# Reading a binder interface on a lipocalin-like domain, one variant at a time

Target, a lipocalin-like domain-containing protein from Sphingobacterium: MAIGLASCSKETLNYAERDTALNLLRANKWFSVVETTKEEGKEPEVDTLVGDDETQYIEFRANNNAYIMLKDANFAPAIPYSMPEKKTLVFDGVTYQIQESLIGSIKKFTGVNVTGTTTRTIVFTRR

Starting binder, a 65-residue minibinder: SPFMSYYRIIRRALRKGRRGDPEMRRRVMEFLEEIARQLDENDPYDRMVLFLIRRVIRELREMNQ

A model of the two together, with the target as the first chain:
Amino acid sequence: MAIGLASCSKETLNYAERDTALNLLRANKWFSVVETTKEEGKEPEVDTLVGDDETQYIEFRANNNAYIMLKDANFAPAIPYSMPEKKTLVFDGVTYQIQESLIGSIKKFTGVNVTGTTTRTIVFTRR
Amino acid sequence: SPFMSYYRIIRRALRKGRRGDPEMRRRVMEFLEEIARQLDENDPYDRMVLFLIRRVIRELREMNQ
């Protein structure tokens, strides 16, 4: 009985924290998205996905797509995302571990994926 | 996604053009024009890629003036 109750409590807390993070993502426009790919033995490759005068912000929507809002465009590219667990963000097919607690009013968060000799780091920043 | 692959390539090209000299910018523009010639205006995703390519080429051309 107690083991079952403790398991339910931990699972419930996990999904509550996950849902809090999803709400934070969805409630904000993220004006900077910077991706760094570091391959063992090579210089890092830095991609600014959002954060110049041509890419205004990314918006996470409840349909599990994040949309890149481009200046003067009548289209918005869609990027699949999800959060299967607290601190786990799947974005553009890459599973990132979020490094920060997203319980508060955070303005910047960092996701890290390590696969083999490749480390992918993505940083989202809002206003 | 196929769009995001093009997106990253185009943004890397922009970065190289911005940091480079006029000859580098010319080479980047030629690279992007070759990609653009392979794309289909009738395809919605290719139109998005073309939109981005044309923006980058316009910026790099203006920098070389």

## The site

Every structure and every outcome below comes from a computer model; nothing here is measured in a lab.

In the starting model, helices 1 and 3 of the binder lie against strands and loops of the target. Part of that surface is acidic: E35 and D47 on strands, D52, E54 and D92 on loops. Binder arginines face it, with R8 near E35 and D92, R11 near D52, R12 near D47, and R55 near E54. The rest is greasier. Binder Y7 rests on the target's L49 and I68, binder M48 and F51 meet F75, and binder L52 meets L70. In the loop before helix 1, binder F3 touches the target's P77.

Each variant is compared with the reference, meaning the best-ranked design so far. Replacements are carried forward only when a variant becomes the new reference.

## F to P at position 3, with M to Q at position 48

Q: Could you say whether F to P at position 3, together with M to Q at position 48, is a favourable change for binding the target?

A: Yes, favourable, in the model's prediction; this variant becomes the reference. Loop residue F3 sat on the target's P77, and P3 has no lasting contact. On helix 3, M48 packed against F75, while Q48 hydrogen-bonds to N74 and rests on A76 and P77. The whole pose also shifts, and binder S5 gains a hydrogen bond to D92. A likely contributor is glutamine's polar side chain, which can hydrogen-bond where methionine's cannot, but the two replacements are not separated.

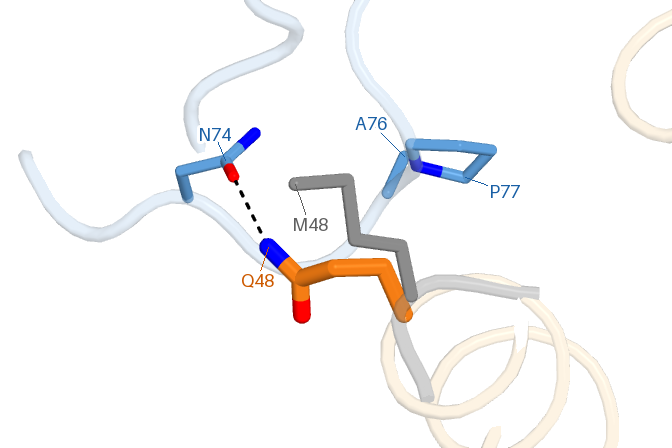
M to Q at position 48, with the old binder laid onto the new pose: old side chain gray, new one orange, target residues N74, A76 and P77 blue. Here and below, any dashes link polar atoms that lie close in one sampled model; only those that persist from model to model count as bonds in the text.

## S to N at position 1, with V to I at position 28

Q: Can I order S to N at position 1 plus V to I at position 28 without worrying about losing binding?

A: No, binding is predicted to drop, so the reference stays as it was. At the start of the binder's loop, S1 only grazes the target's T115 and R120, and N1 only grazes T115. Position 28, on helix 2, has no lasting target contact with either residue. These small differences don't really explain the result.

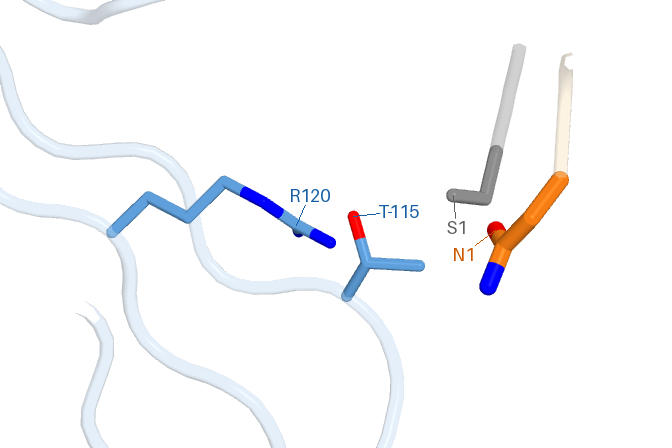
S to N at position 1, with target residues T115 and R120.

## Y to F at position 7, with R to E at position 11

Q: Classify the variant with Y to F at position 7 and R to E at position 11: affinity-enhancing, affinity-reducing, or neutral toward the target?

A: Affinity-reducing by prediction, and strongly so; the reference is kept. Both residues sit on helix 1. Y7 hydrogen-bonds to the backbone of the target's L49 and packs on L49, I68, A76 and I79. R11 hydrogen-bonds to the backbone of T48, lies on L49 and forms a salt bridge with D52. The model finds no dependable placement for the variant. One probable reason is charge: glutamate at position 11 would repel D52 rather than attract it.

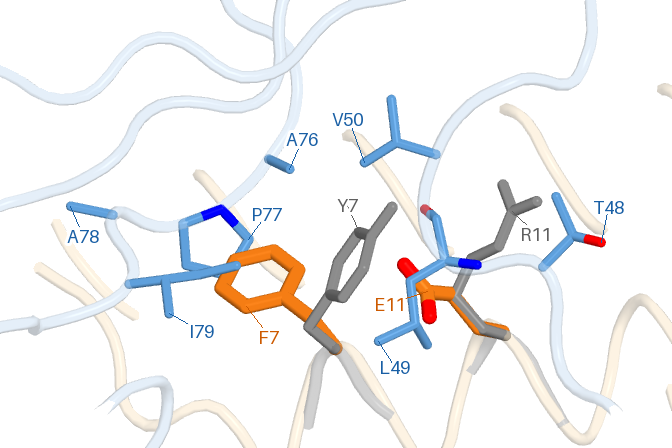
Y to F at position 7 and R to E at position 11, with the variant laid onto the earlier design's pose, near target residues T48, L49, V50, A76, P77, A78 and I79.

## S to N at position 1, with V to N at position 49

Q: Does S to N at position 1, combined with V to N at position 49, reduce binding to the target?

A: No, it is predicted to increase it, and both replacements carry forward in the new reference. N1 now packs on the target's T115, which S1 merely grazed. On helix 3, V49 gives up its contact with P77, and N49 makes no steady one. Nearby, binder Q48 trades its hydrogen bond to N74 for one to the backbone of A78 and packs on F75, while binder R8 gains a hydrogen bond to the backbone of D92. The same change at position 1 sat in a losing pair earlier, so its effect may depend on its partner; the contacts don't settle which replacement helps.

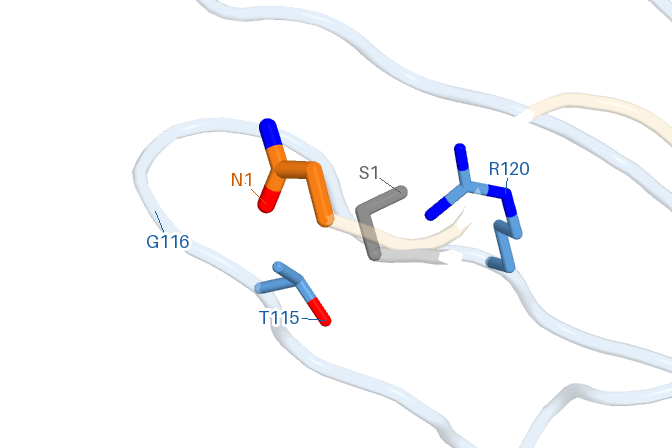
S to N at position 1, with target residues T115, G116 and R120.

## Y to K at position 6, with R to K at position 19

Q: What do Y to K at position 6 and R to K at position 19 do to binding?

A: Nothing notable; predicted binding holds steady, and the reference is left unchanged. Both positions are on helix 1, yet neither has a lasting target contact before or after. Binder R12 loses a hydrogen bond to the target's T37, without a visible cost. Residues that don't meet the target probably have more freedom to vary.

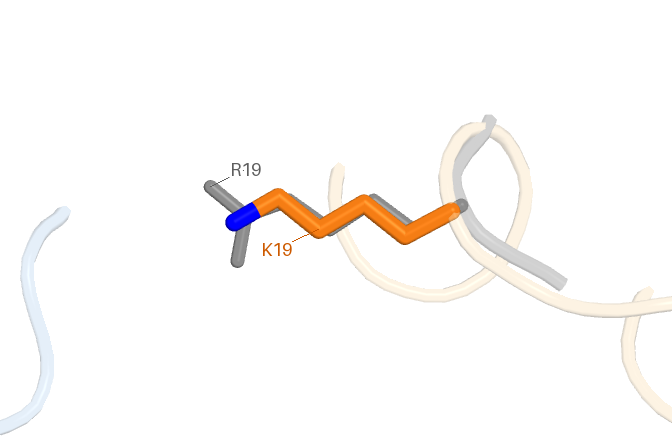
R to K at position 19, where no target residue is close enough to be drawn.

## N to S at position 1, with F to R at position 51

Q: Does N to S at position 1, alongside F to R at position 51, make this a weaker binder of the target?

A: Yes, much weaker by prediction, so neither replacement is kept. N1 packs on the target's T115. F51, on helix 3, packs on L70, A73 and F75. With the replacements, neither residue has a trustworthy position. A charged arginine is probably a poor substitute for an aromatic ring on that largely nonpolar patch, though the change at position 1 may contribute.

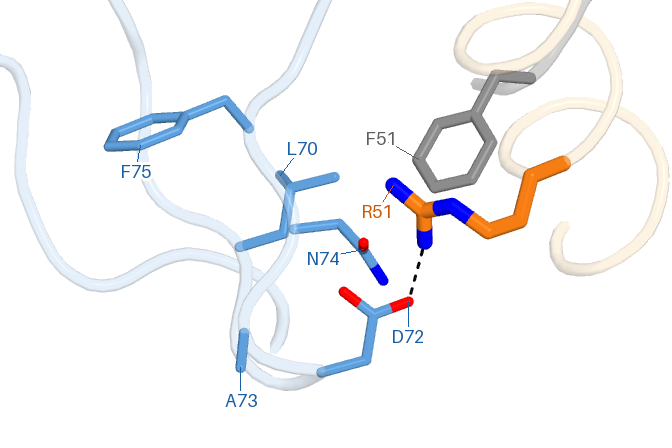
F to R at position 51, with target residues L70, D72, A73, N74 and F75.

## N to S at position 1, with Q to M at position 48

Q: Would N to S at position 1 and Q to M at position 48 be a favourable change for binding the target?

A: No, unfavourable, with a large predicted loss; the reference stands. S1 only grazes the target's T115, where N1 packs on it. Q48 packs on F75, P77 and A78 and hydrogen-bonds to the backbone of A78; M48 keeps only the packing on F75 and P77. Methionine's inability to replace that hydrogen bond may be part of the loss, but position 1 changes too.

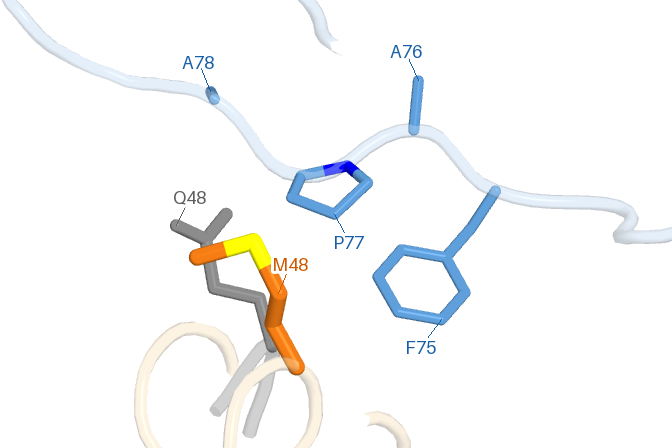
Q to M at position 48, with target residues F75, A76, P77 and A78.

## R to E at position 12, with R to L at position 55

Q: Can I order R to E at position 12 and R to L at position 55 and still expect binding to hold?

A: No, binding is predicted to fall steeply, and the reference is unchanged. On helix 1, R12 hydrogen-bonds to the target's T37 and forms salt bridges with E45 and D47. On helix 3, R55 pairs with E54, packs on L70 and hydrogen-bonds to the backbone of K71. The variant's placement is unreliable. Charge offers a plausible account: E12 would face acids with an acid, and L55 cannot pair with E54.

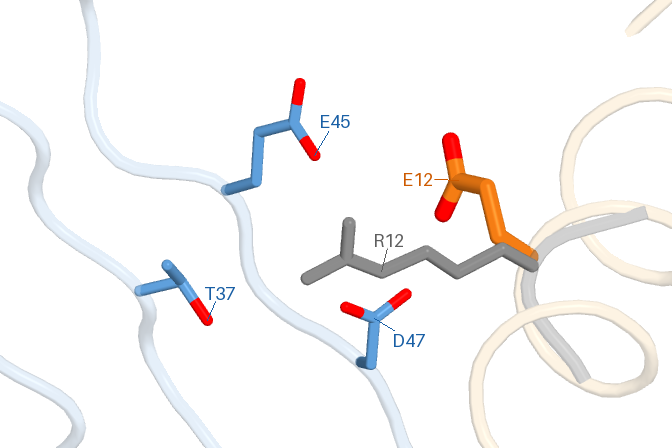
R to E at position 12, with the variant laid onto the earlier design's pose, near target residues T37, E45 and D47.

## Y to I at position 7, with R to H at position 12

Q: Is the variant with Y to I at position 7 and R to H at position 12 affinity-enhancing, affinity-reducing, or neutral toward the target?

A: Affinity-reducing, and heavily, according to the prediction; the reference remains. Y7 hydrogen-bonds to the backbone of the target's L49 and packs on L49, I68 and I79, while R12 reaches T37, E45 and D47. Neither new side chain is placed with confidence. Isoleucine is greasy but has no hydroxyl, so it cannot replace tyrosine's hydrogen bond, a likely part of the loss. The histidine's share is unknown.

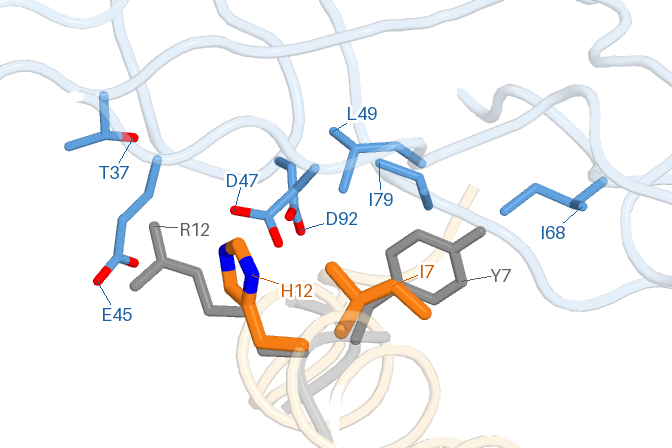
R to H at position 12 and Y to I at position 7, with the variant laid onto the earlier design's pose, near target residues T37, E45, D47, L49, I68, I79 and D92.

## N to E at position 1, with F to W at position 51

Q: Does pairing N to E at position 1 with F to W at position 51 reduce binding to the target?

A: Yes, it is predicted to reduce it greatly, so the reference holds its place. E1 only grazes the target's T115, where N1 packs on it. W51 still packs on L70, A73 and F75, just as F51 does. The listed contacts therefore don't account for so large a drop, and keeping the same neighbours is evidently no guarantee of a good rank.

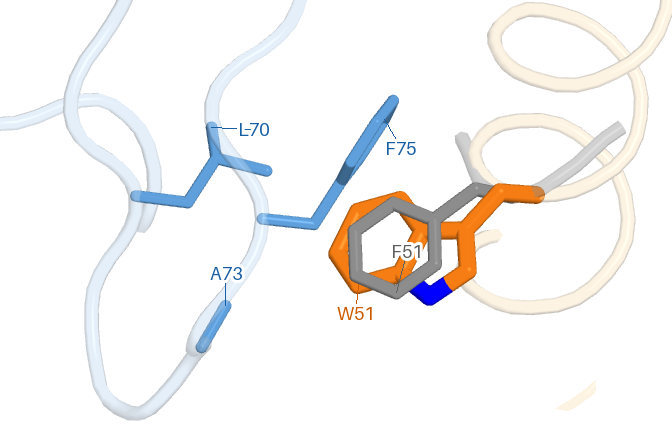
F to W at position 51, with target residues L70, A73 and F75.

## S to A at position 5, with R to Y at position 11

Q: What happens to binding with S to A at position 5 and R to Y at position 11?

A: It weakens sharply in the prediction, and the reference is retained. Loop residue S5 hydrogen-bonds to the target's D92, and R11 bonds to the backbone of T48, packs on L49 and pairs with D52. The model cannot place the replacements reliably. Tyrosine has no positive charge to offer D52, and alanine has no hydroxyl for D92; either lack could matter.

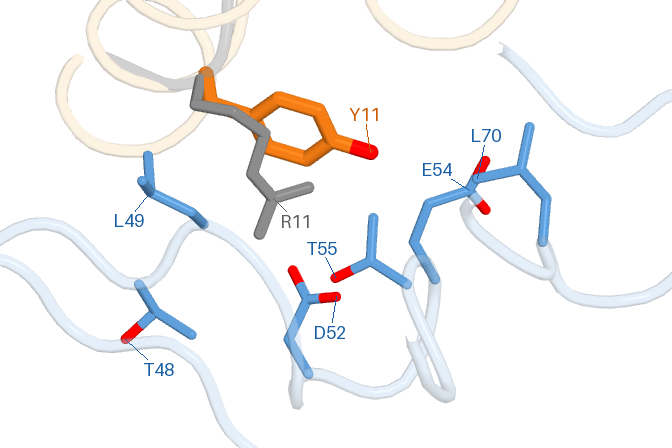
R to Y at position 11, with the variant laid onto the earlier design's pose, near target residues T48, L49, D52, E54, T55 and L70.

## R to F at position 8, with R to M at position 12

Q: Do R to F at position 8 and R to M at position 12 make this binder a weaker one?

A: Yes, far weaker by prediction, and the reference doesn't change. R8 forms salt bridges with the target's E35 and D92, hydrogen-bonds to Y96 and the backbone of D92, and packs on L49. R12 serves T37, E45 and D47. The variant has no dependable pose. Two positive charges facing acids are gone, which probably hurts, though the pair doesn't show which matters more.

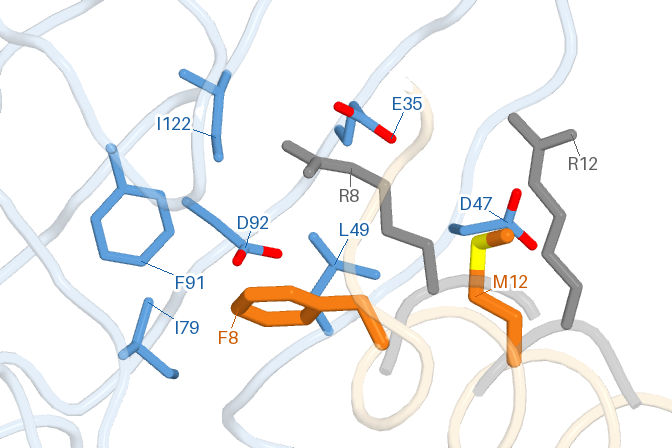
R to F at position 8 and R to M at position 12, with target residues E35, D47, L49, I79, F91, D92 and I122.

## R to M at position 11, with Y to D at position 45

Q: I'm sorry to bother you, but are R to M at position 11 and Y to D at position 45 favourable for binding the target?

A: No, unfavourable by a wide predicted margin; the reference stays. R11 has its salt bridge with the target's D52 and its hydrogen bond to the backbone of T48, whereas Y45, on helix 3, has no steady contact to lose. The new side chains lack a confident placement. Methionine is long but uncharged, so it cannot pair with D52, which may explain part of the drop.

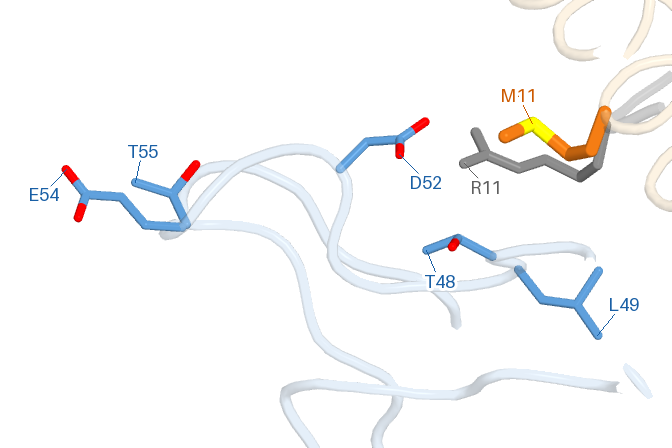
R to M at position 11, with target residues T48, L49, D52, E54 and T55.

## R to V at position 8, with R to P at position 15

Q: Can I order R to V at position 8 with R to P at position 15 without worrying about losing binding?

A: No, a severe loss is predicted, so the reference is kept. R8 engages the target's E35, D92 and Y96, and R15, further along helix 1, forms salt bridges with E45 and D47. The variant's pose is not trustworthy. Neither valine nor proline carries a charge to answer those acids, a reasonable explanation that leaves the two positions unseparated.

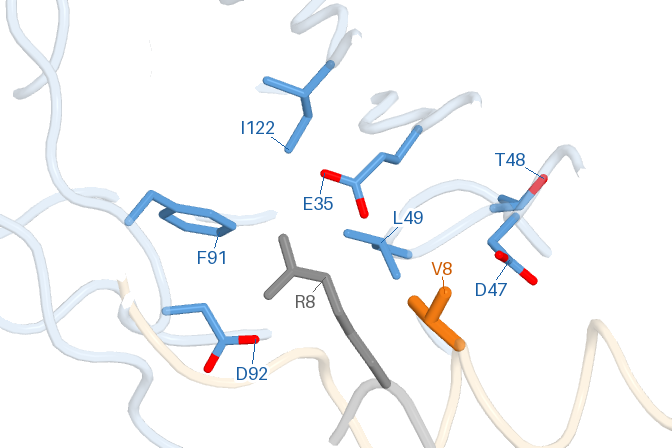
R to V at position 8, with the variant laid onto the earlier design's pose, near target residues E35, D47, T48, L49, F91, D92 and I122.

## R to L at position 11, with F to V at position 51

Q: How would you classify R to L at position 11 with F to V at position 51: affinity-enhancing, affinity-reducing, or neutral?

A: Affinity-reducing, again with a large predicted effect, and the reference is unaltered. R11 loses its partner-ready charge opposite the target's D52, and F51 gives up the ring that packs on L70, A73 and F75. No confident pose replaces these contacts. Valine is smaller and not aromatic, so it probably covers that patch less well, while leucine cannot form the salt bridge.

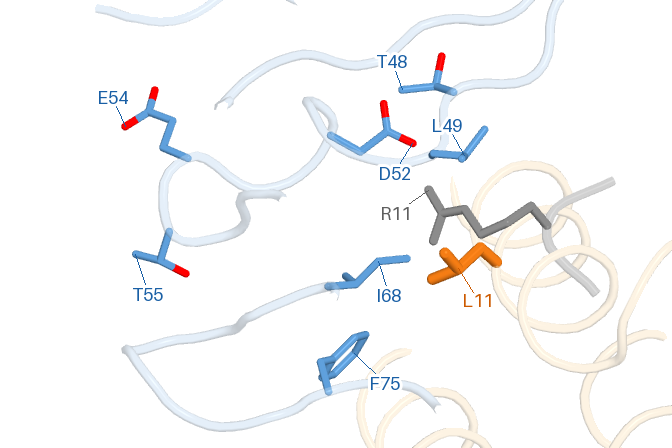
R to L at position 11, with target residues T48, L49, D52, E54, T55, I68 and F75.

## Y to R at position 45, with R to H at position 55

Q: Does Y to R at position 45, joined with R to H at position 55, reduce binding to the target?

A: Yes, it is predicted to reduce it substantially, and the reference stays in place. R45 gains packing on the target's P77 and a hydrogen bond to the backbone of A78. H55, however, packs on F75 and loses R55's salt bridge with E54, its contact with L70 and its bond to the backbone of K71. Histidine is shorter and usually carries less positive charge, so the lost pairing may outweigh the gains.

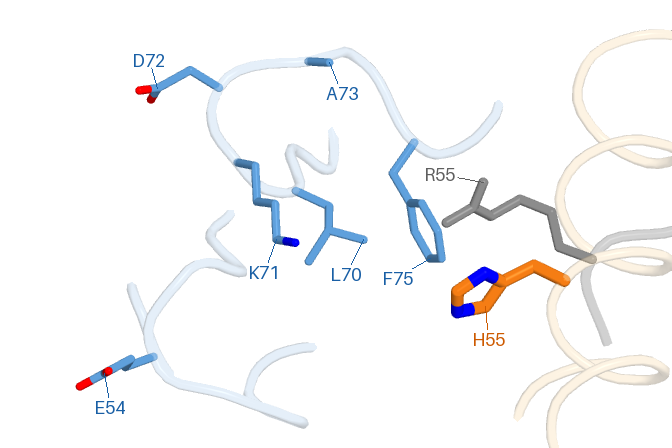
R to H at position 55, with target residues E54, L70, K71, D72, A73 and F75.

## The best design

The reference set by N at positions 1 and 49 is never overtaken. It also carries P3 and Q48, and it is predicted to bind far better than the starting design.

Final binder: NPPMSYYRIIRRALRKGRRGDPEMRRRVMEFLEEIARQLDENDPYDRQNLFLIRRVIRELREMNQ

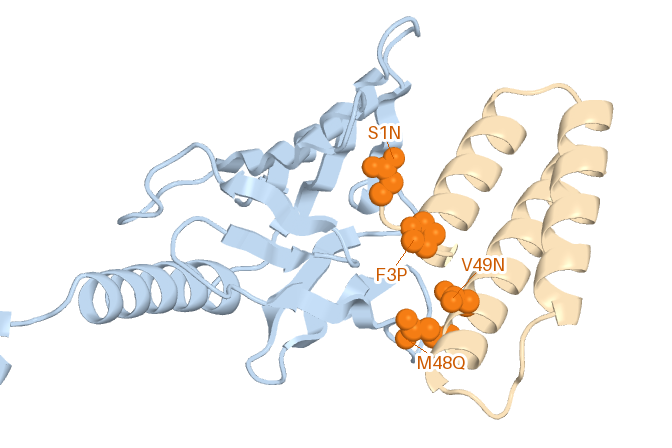
The whole final complex, target pale blue and binder pale orange, with the side chains that differ from the start as orange spheres.

## What this target wants from a binder

The predictions favor positive charge along helix 1. Arginines at 8, 11, 12 and 15 face the target's E35, E45, D47, D52 and D92, and every variant that replaces one of them ranks far worse, whether the newcomer is acidic, greasy, aromatic or histidine. R55 on helix 3 plays the same part opposite E54, and both leucine and histidine there appear in losing variants. Lysine is untested at all five, and R18, modelled near D52 and D53, is never varied.

Between the charges, the predictions favor a tyrosine at 7, which combines greasy packing with a hydrogen bond to L49's backbone; phenylalanine and isoleucine both sit in losing pairs. They also favor phenylalanine at 51 against L70, A73 and F75, over arginine, valine and even tryptophan. L52 packs on L70 and P77 but is untested.

At 48, glutamine looks better than methionine: the swap appears in a winning pair and its reversal in a losing one. Asparagine at 1 is a weaker lesson, since it appears in both a winning and a losing pair. The gains at 3 and 49 come without steady contacts of their own, so their role stays open.

What to avoid, then, is acid or lost charge facing the acidic surface, and a charged or undersized side chain at 51. Nearly all of this rests on paired replacements, so the pattern across variants deserves more trust than any single one. Positions away from the target, such as 6 and 19, appear freer to change.